# Fitting a minibinder to an Asgard protein

A tryptophan sits on a loop beside the helices that form this binding site. The target is a Metanogen output domain-containing protein from the Asgard group, possibly just one domain of it, and the binder has 63 residues and three helices.

Target: MPKIENPLLISLYSYYVEKTLSETKSIEEANQRLRELGKEIGQQVYLNTEIVEKTKDNVATREDVAKLIEIIYKVLFDKKPNDIDMKSARGSVRITDDDCVWCQEVNLEGMRGFGYCEVFSGILEAVLEFKDVDAKVFQEMSKATGADSCIWNVRLV

Starting binder: MISKEEIREIIEESGMNPDVLKFFFKPIFDRFLKTGSKDSSDEEDKEFIEMIEAVLEVLEEMQ

Structure prediction before any mutation:
Amino acid sequence: MPKIENPLLISLYSYYVEKTLSETKSIEEANQRLRELGKEIGQQVYLNTEIVEKTKDNVATREDVAKLIEIIYKVLFDKKPNDIDMKSARGSVRITDDDCVWCQEVNLEGMRGFGYCEVFSGILEAVLEFKDVDAKVFQEMSKATGADSCIWNVRLV
Amino acid sequence: MISKEEIREIIEESGMNPDVLKFFFKPIFDRFLKTGSKDSSDEEDKEFIEMIEAVLEVLEEMQ
């Protein structure tokens, strides 16, 4: 599987992410700016791909959210996350990916709390917003900063 | 700077949908141009802009 063989795409994303981090006064601000970029991307993806057609309009339960996430993942990355956990924490859905497309070969160890892939968090927030689901999405763990997996939390408001 | 042929090979090997990649990188490019001037004296910023532009051109050609 050639997922590690796209260093150009990773380096372009990485340059933008690191530039964003250097231009902000805190990790939290950097995460927010990446999430806002992700919302813009998510609006384009929702409107211009098969996500609208493949997903149901009435998204009400955590199970509905999990099914939506699977479809988004398939459209964006042509894969499944390793796990979508909707039972361990009230009001949330947790996504685990051991082989995240964007953060393989990236090493930003020591940047605690930095969400290297907060762009994906924003993408999810935008799609959920189109489905009238009130949610906050954030990256809990990133392989880019030393975790064993990338983990996102979808907190239903 | 690598060639358009090499860029196309990298995109194909990634396994990702070219349309998805276009929607991903276009907003990055647009935001960078708005905040990072084309008149920027930073050589790395200019190289980044040129490379993203080349990637977006290849993605358009793959339609």

Every structure and binding effect here is computed, not measured. Each variant mutates the template, the best design so far, which changes only where stated. Mutated residues are the binder's; the partners they touch are the target's.

## 1. I10V, S14A, D42E

Problem: Ile10 packs against target Leu8, Ser14 grazes Asn6 and Leu9, and Asp42 forms a salt bridge with Lys19. What is the expected binding outcome?

Solution: Probably unchanged binding. Val10 still meets Leu8, Ala14 remains peripheral and Glu42 keeps the bridge.

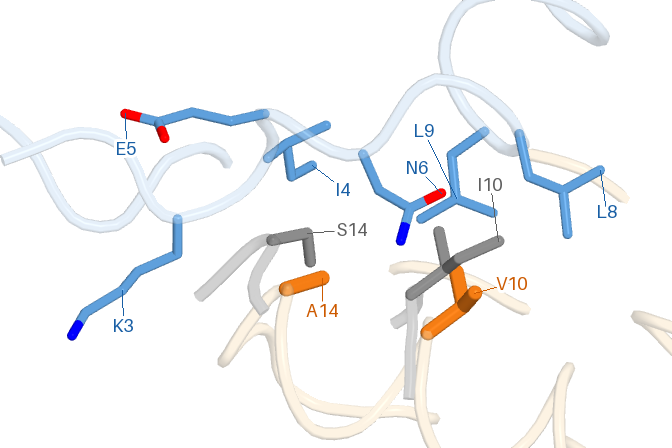
I10V and S14A near target Asn6, Leu8 and Leu9, with old side chains gray, new ones orange and target residues blue. Here and below, any dashes link polar atoms that lie close in one sampled model; the discussion ignores those that don't recur across predictions.

## 2. F24V, R31K, I52V

Problem: Phe24 nestles among target Tyr13, Ile41, Trp102 and Val119. Arg31 touches Leu37 and pairs with Glu40; Ile52 touches Leu12. How does the predicted interaction change?

Solution: It is diminished. Lys31 and Val52 keep their partners, but Val24 loses Tyr13 and Val119, probably underfilling this hydrophobic pocket.

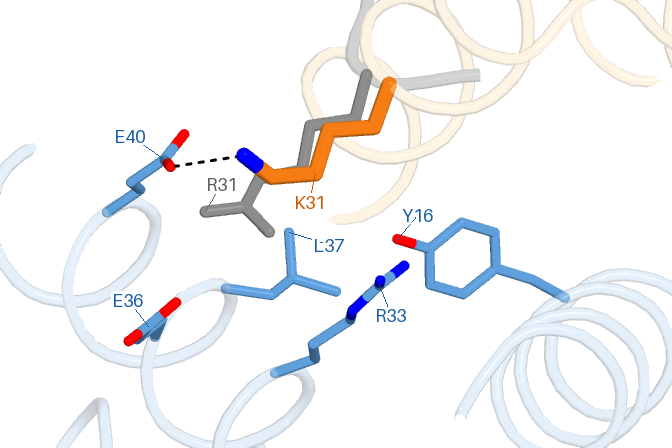
R31K beside target Leu37 and Glu40.

## 3. I2M, F24Y, F25I

Problem: Ile2 brushes target Leu8, Phe24 occupies its pocket, and Phe25 touches Leu9, Leu12 and Trp102. Are these mutations harmful or helpful?

Solution: Harmful, by prediction. Tyr24 hydrogen-bonds to the Leu76 backbone but leaves Tyr13 and Val119, while Ile25 keeps only Leu12. The new bond may not repay the lost packing.

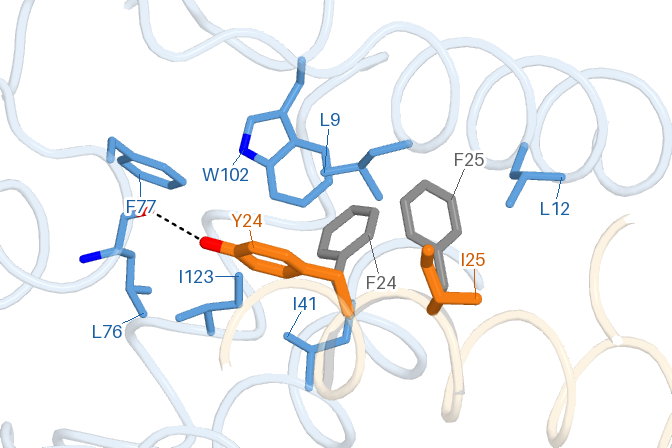
F24Y and F25I near target Leu12, Leu76 and Trp102.

## 4. D19K, P27F, E44D

Problem: Asp19 has no steady partner, Pro27 rests on target Glu40 and Ile41, and Glu44 on Tyr15. Good idea or bad?

Solution: Good: predicted affinity rises, and this becomes the template. Phe27 also reaches Gln44, Lys19 grazes Asn48, and binder Asn17 gains backbone-directed hydrogen bonds to Val75 and Leu76. Replacing proline may relax helix 2, though no mutation is tested alone.

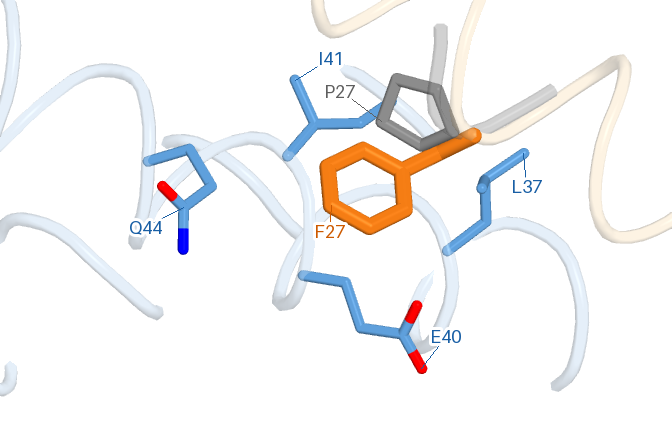
P27F beside target Glu40, Ile41 and Gln44.

## 5. E13D, S14T, D44Q

Problem: Glu13 makes no lasting contact, Ser14 skims target Asn6 and Leu9, and Asp44 touches Tyr15. Does modelled binding improve?

Solution: No, it is roughly neutral. These positions keep the same contacts, and Gln44 suggests that charge is dispensable there.

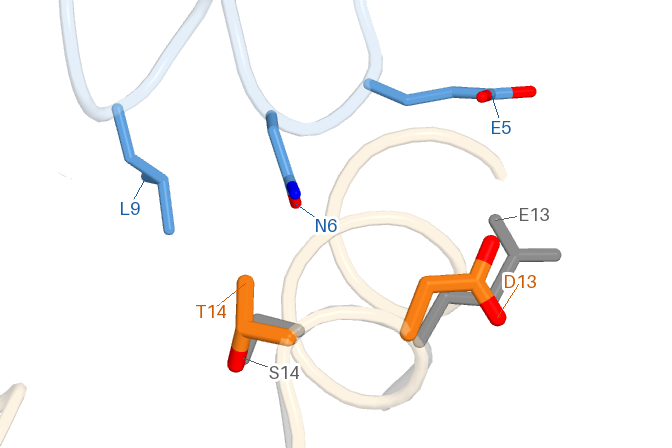
S14T and E13D near target Asn6 and Leu9.

## 6. F24Y, F25Y, F48L

Problem: Phe24 sits in the Trp102 pocket, Phe25 covers target Leu9 and Leu12, and Phe48 spans Leu12 and Tyr15. Is predicted binding lower or higher?

Solution: Much lower. Tyr24 hydrogen-bonds to Trp102 and Tyr25 to the Leu9 backbone, but Tyr24 loses Tyr13 and Leu48 loses Leu12. Hydroxyls are costly to bury, and leucine may be too small.

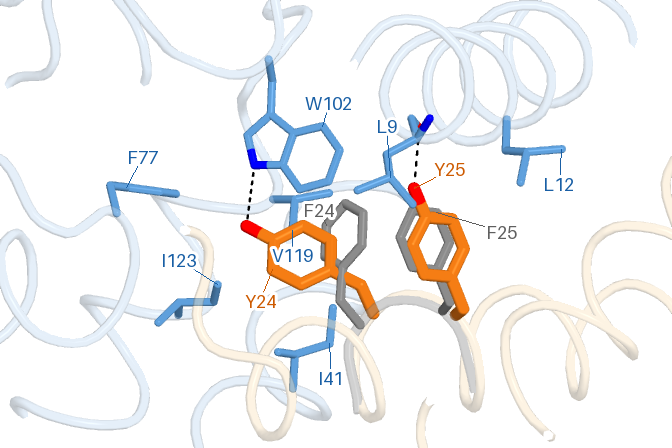
F24Y and F25Y near target Leu9, Leu12 and Trp102.

## 7. F25I, I28K, F48A

Problem: Phe25 and Phe48 share target Leu12, while Ile28 lies against Tyr16 and Leu37. What should we expect?

Solution: Probably greatly diminished binding. No reliable bound arrangement emerges, so new contacts are unknown. Removing two rings and putting a charge amid nonpolar packing plausibly undermines the interface.

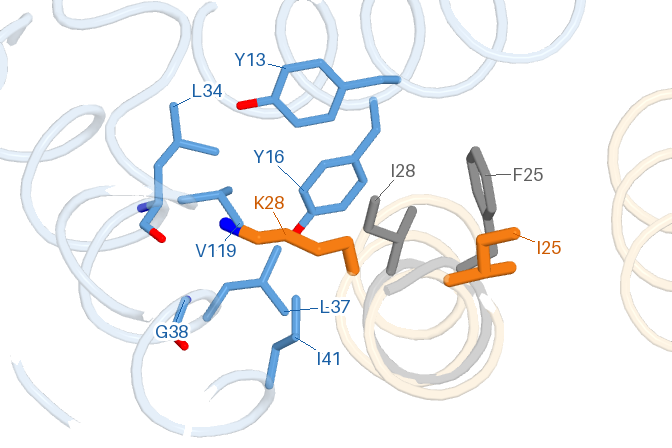
I28K and F25I, overlaid on the template's pose, near target Tyr13, Tyr16 and Leu37.

## 8. S14N, F27V, F32W

Problem: Ser14 is barely engaged, Phe27 covers target Glu40, Ile41 and Gln44, and Phe32 meets Tyr15 and Lys19. How does the interaction respond?

Solution: It is essentially unaltered in the model. Asn14 settles against Asn6 and Leu9, Val27 trades Gln44 for Leu37, and Trp32 adds Tyr16. Extra contacts need not mean tighter binding.

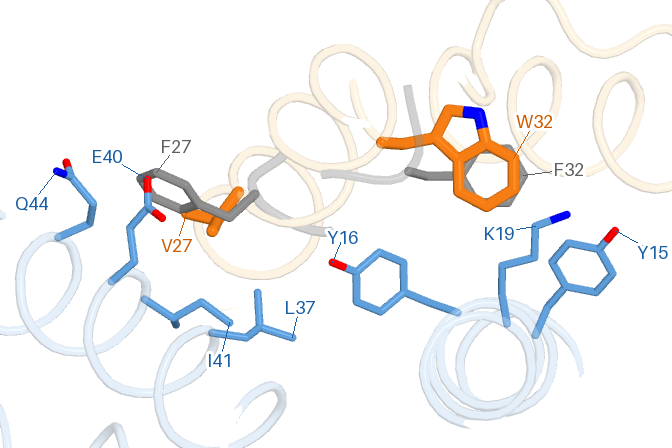
F27V and F32W near target Tyr16, Lys19 and Ile41.

## 9. I2A, S37G, I52V

Problem: Ile2 now lacks a partner, Ser37 grazes target Lys19, and Ile52 touches Leu12. Helpful or harmful?

Solution: Neither, by prediction. Ala2 and Gly37 make no steady contact, and Val52 retains Leu12. This suggests I52V was not variant 2's problem.

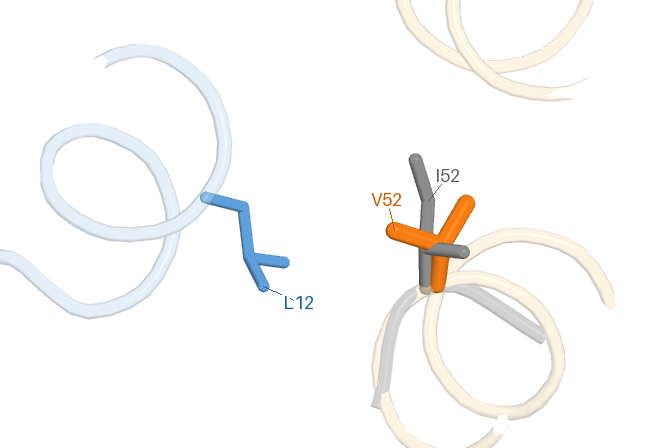
I52V beside target Leu12.

## 10. F29L, T35N, I52T

Problem: Phe29 has no regular partner, Thr35 brushes target Glu23, and Ile52 leans on Leu12. A good move or a bad one?

Solution: Good: computed affinity rises, giving a new template. Asn35 grazes Arg33 too, and Thr52 eases off Leu12. Elsewhere, binder Phe48 gains Tyr16 and Val55 gains Leu9. Helix 3 may seat better, but the mutated residues' own contacts explain little.

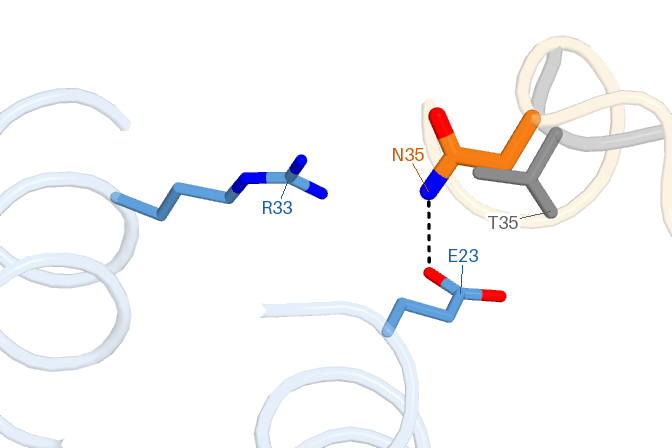
T35N near target Glu23 and Arg33.

## 11. F23M, F27P, D45E

Problem: Phe23 touches target Gln44 and Asn48, and Phe27 covers Glu40, Ile41 and Gln44. Asp45 hydrogen-bonds to Tyr15 and pairs with Lys19. Does binding improve?

Solution: No, it is predicted to be far worse. Met23 shifts toward Val45 and Thr49, Pro27 loses Gln44, and Glu45 keeps only the salt bridge. Glutamate may be too long for the Tyr15 bonds, and proline may strain the helix.

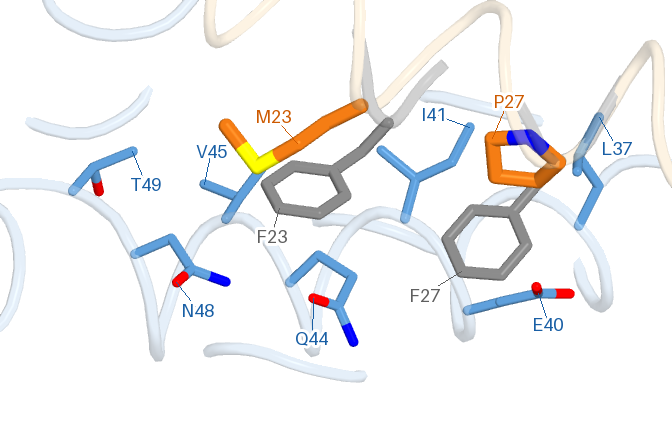
F23M and F27P near target Ile41, Gln44 and Val45.

## 12. L21K, F23Y, F27E

Problem: Leu21 touches target Trp102, Phe23 meets Gln44 and Asn48, and Phe27 lies over Glu40, Ile41 and Gln44. Higher or lower binding?

Solution: Essentially the same, as modelled. Tyr23 keeps its partners and Lys21 pairs with Glu5. That may offset Glu27 approaching the like-charged Glu40, which loses its bridge to binder Arg31.

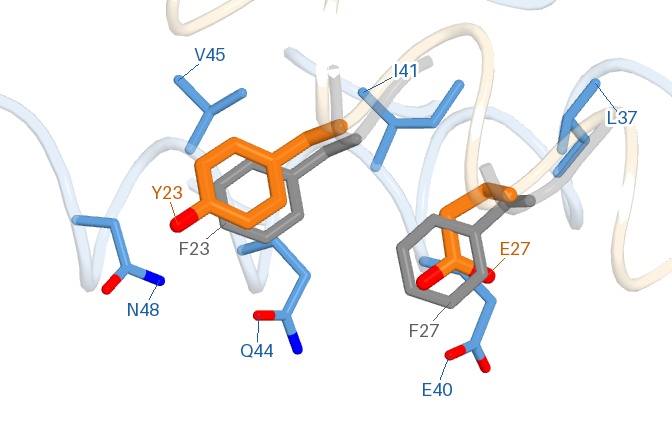
F27E and F23Y near target Glu40, Gln44 and Asn48.

## 13. E9R, I28L, F48K

Problem: Glu9 is unengaged, Ile28 touches target Tyr13 and Tyr16, and Phe48 covers Leu12, Tyr15 and Tyr16. What outcome is expected?

Solution: Probably diminished binding. Leu28 swaps Tyr13 for Leu12, and Lys48 loses Tyr16. A charged chain seems a poor substitute for a ring on this nonpolar patch.

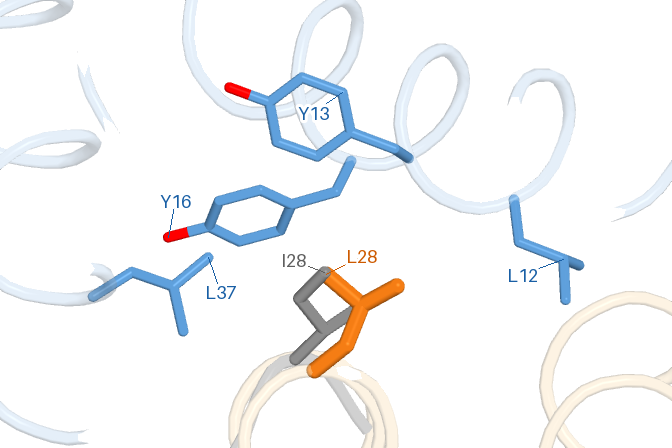
I28L among target Leu12, Tyr13 and Tyr16.

## 14. M1G, M16L, R31H

Problem: Met1 has no partner, and Met16 touches target Phe77 and Trp102. Arg31 lies on Tyr16 and Leu37, bonding to Glu40 and the Arg33 backbone. How is the interaction altered?

Solution: It is enhanced in the prediction, and this is the new template. Leu16 keeps only Phe77. His31 packs against Tyr16, Leu37 and Glu40 and hydrogen-bonds to Glu40, so a compact ring may fit better than a long cation.

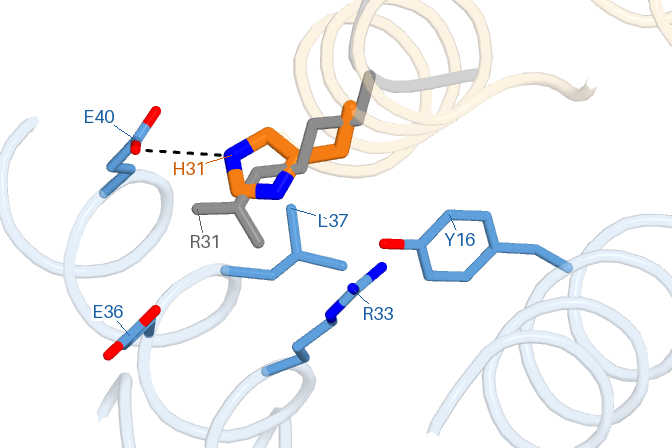
R31H beside target Tyr16, Leu37 and Glu40.

## 15. I28T, H31R, N35H

Problem: Ile28 meets target Tyr13 and Tyr16, His31 bonds to Glu40, and Asn35 skims Glu23 and Arg33. Do these mutations help or harm?

Solution: They harm predicted binding. Arg31 regains its salt bridge and His35 contacts Arg33, but Thr28 loses Tyr13. The smaller, polar threonine could be responsible, as could losing His31.

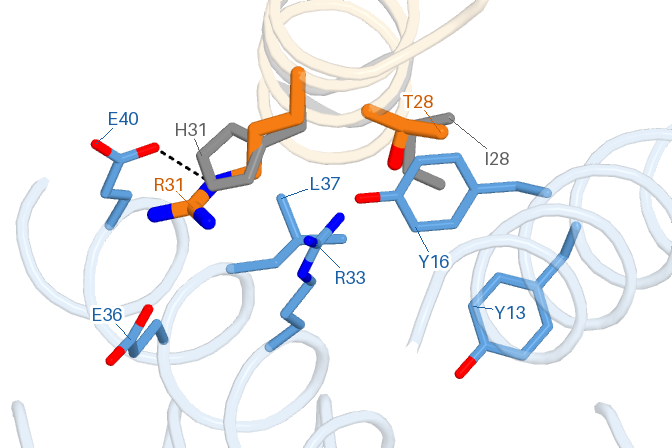
H31R and I28T near target Tyr13, Tyr16 and Glu40.

## 16. L16Y, D45I, F48M

Problem: Leu16 touches target Phe77, Asp45 bonds to Tyr15 and Lys19, and Phe48 spans Leu12, Tyr15 and Tyr16. Good idea or bad?

Solution: Bad: modelled binding drops sharply. Binder Tyr16 adds Val101 and Trp102, but Ile45 forfeits the polar bonds and Met48 leaves target Tyr16. Those losses probably dominate.

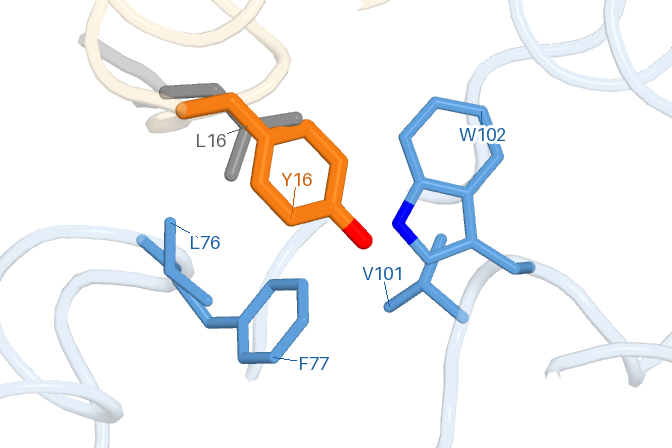
L16Y near target Phe77, Val101 and Trp102.

## 17. L16Q, L21M, N35H

Problem: Leu16 rests on target Phe77, Leu21 on Trp102, and Asn35 grazes Glu23 and Arg33. Does binding improve?

Solution: No, the prediction worsens. Gln16 only brushes Phe77 and its neighbors, Met21 exchanges Trp102 for Leu9, and His35 again meets Arg33. Thinner hydrophobic cover around Phe77 and Trp102 is a plausible cause.

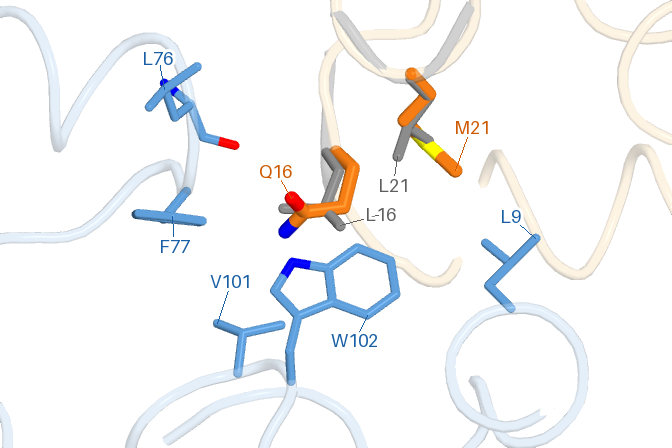
L16Q and L21M near target Leu9, Phe77 and Trp102.

## What this target wants

The best design is variant 14, which also carries the mutations of variants 4 and 10. It is predicted to bind far better than the start, with a confidently modelled interface.

Final binder: GISKEEIREIIEESGLNPKVLKFFFKFILDHFLKNGSKDSSDEDDKEFIEMTEAVLEVLEEMQ

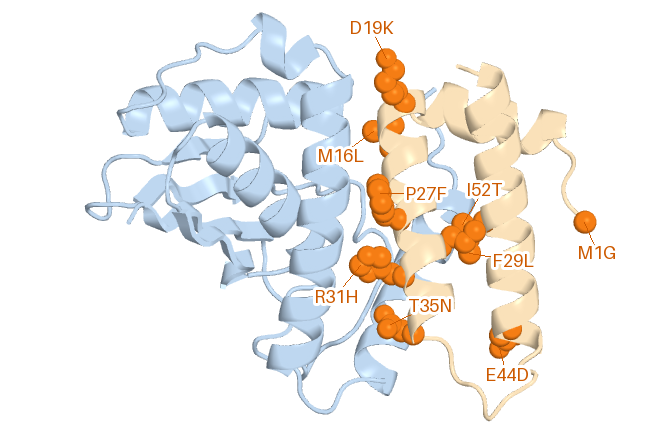
The final complex, with the target pale blue, the binder pale orange and side chains that differ from the start as orange spheres.

The predictions favor a nonpolar binder core: Phe24 among target Tyr13, Trp102 and Val119; Phe25 over Leu9, Leu12 and Trp102; Ile28 against Tyr13 and Tyr16; and Phe48 across Leu12, Tyr15 and Tyr16. They also favor a short acid, binder Asp45, bonding to target Tyr15 and Lys19. Every variant changing any of these fares worse, though always with other mutations present.

Around that core, they lean toward binder His31 beside target Glu40 and Leu16 against Phe77, while binder positions 14, 27, 44 and 52 accept several side chains. They argue against proline at 27, against shrinking the core or adding charges or hydroxyls to it, and against lengthening Asp45 or making it nonpolar.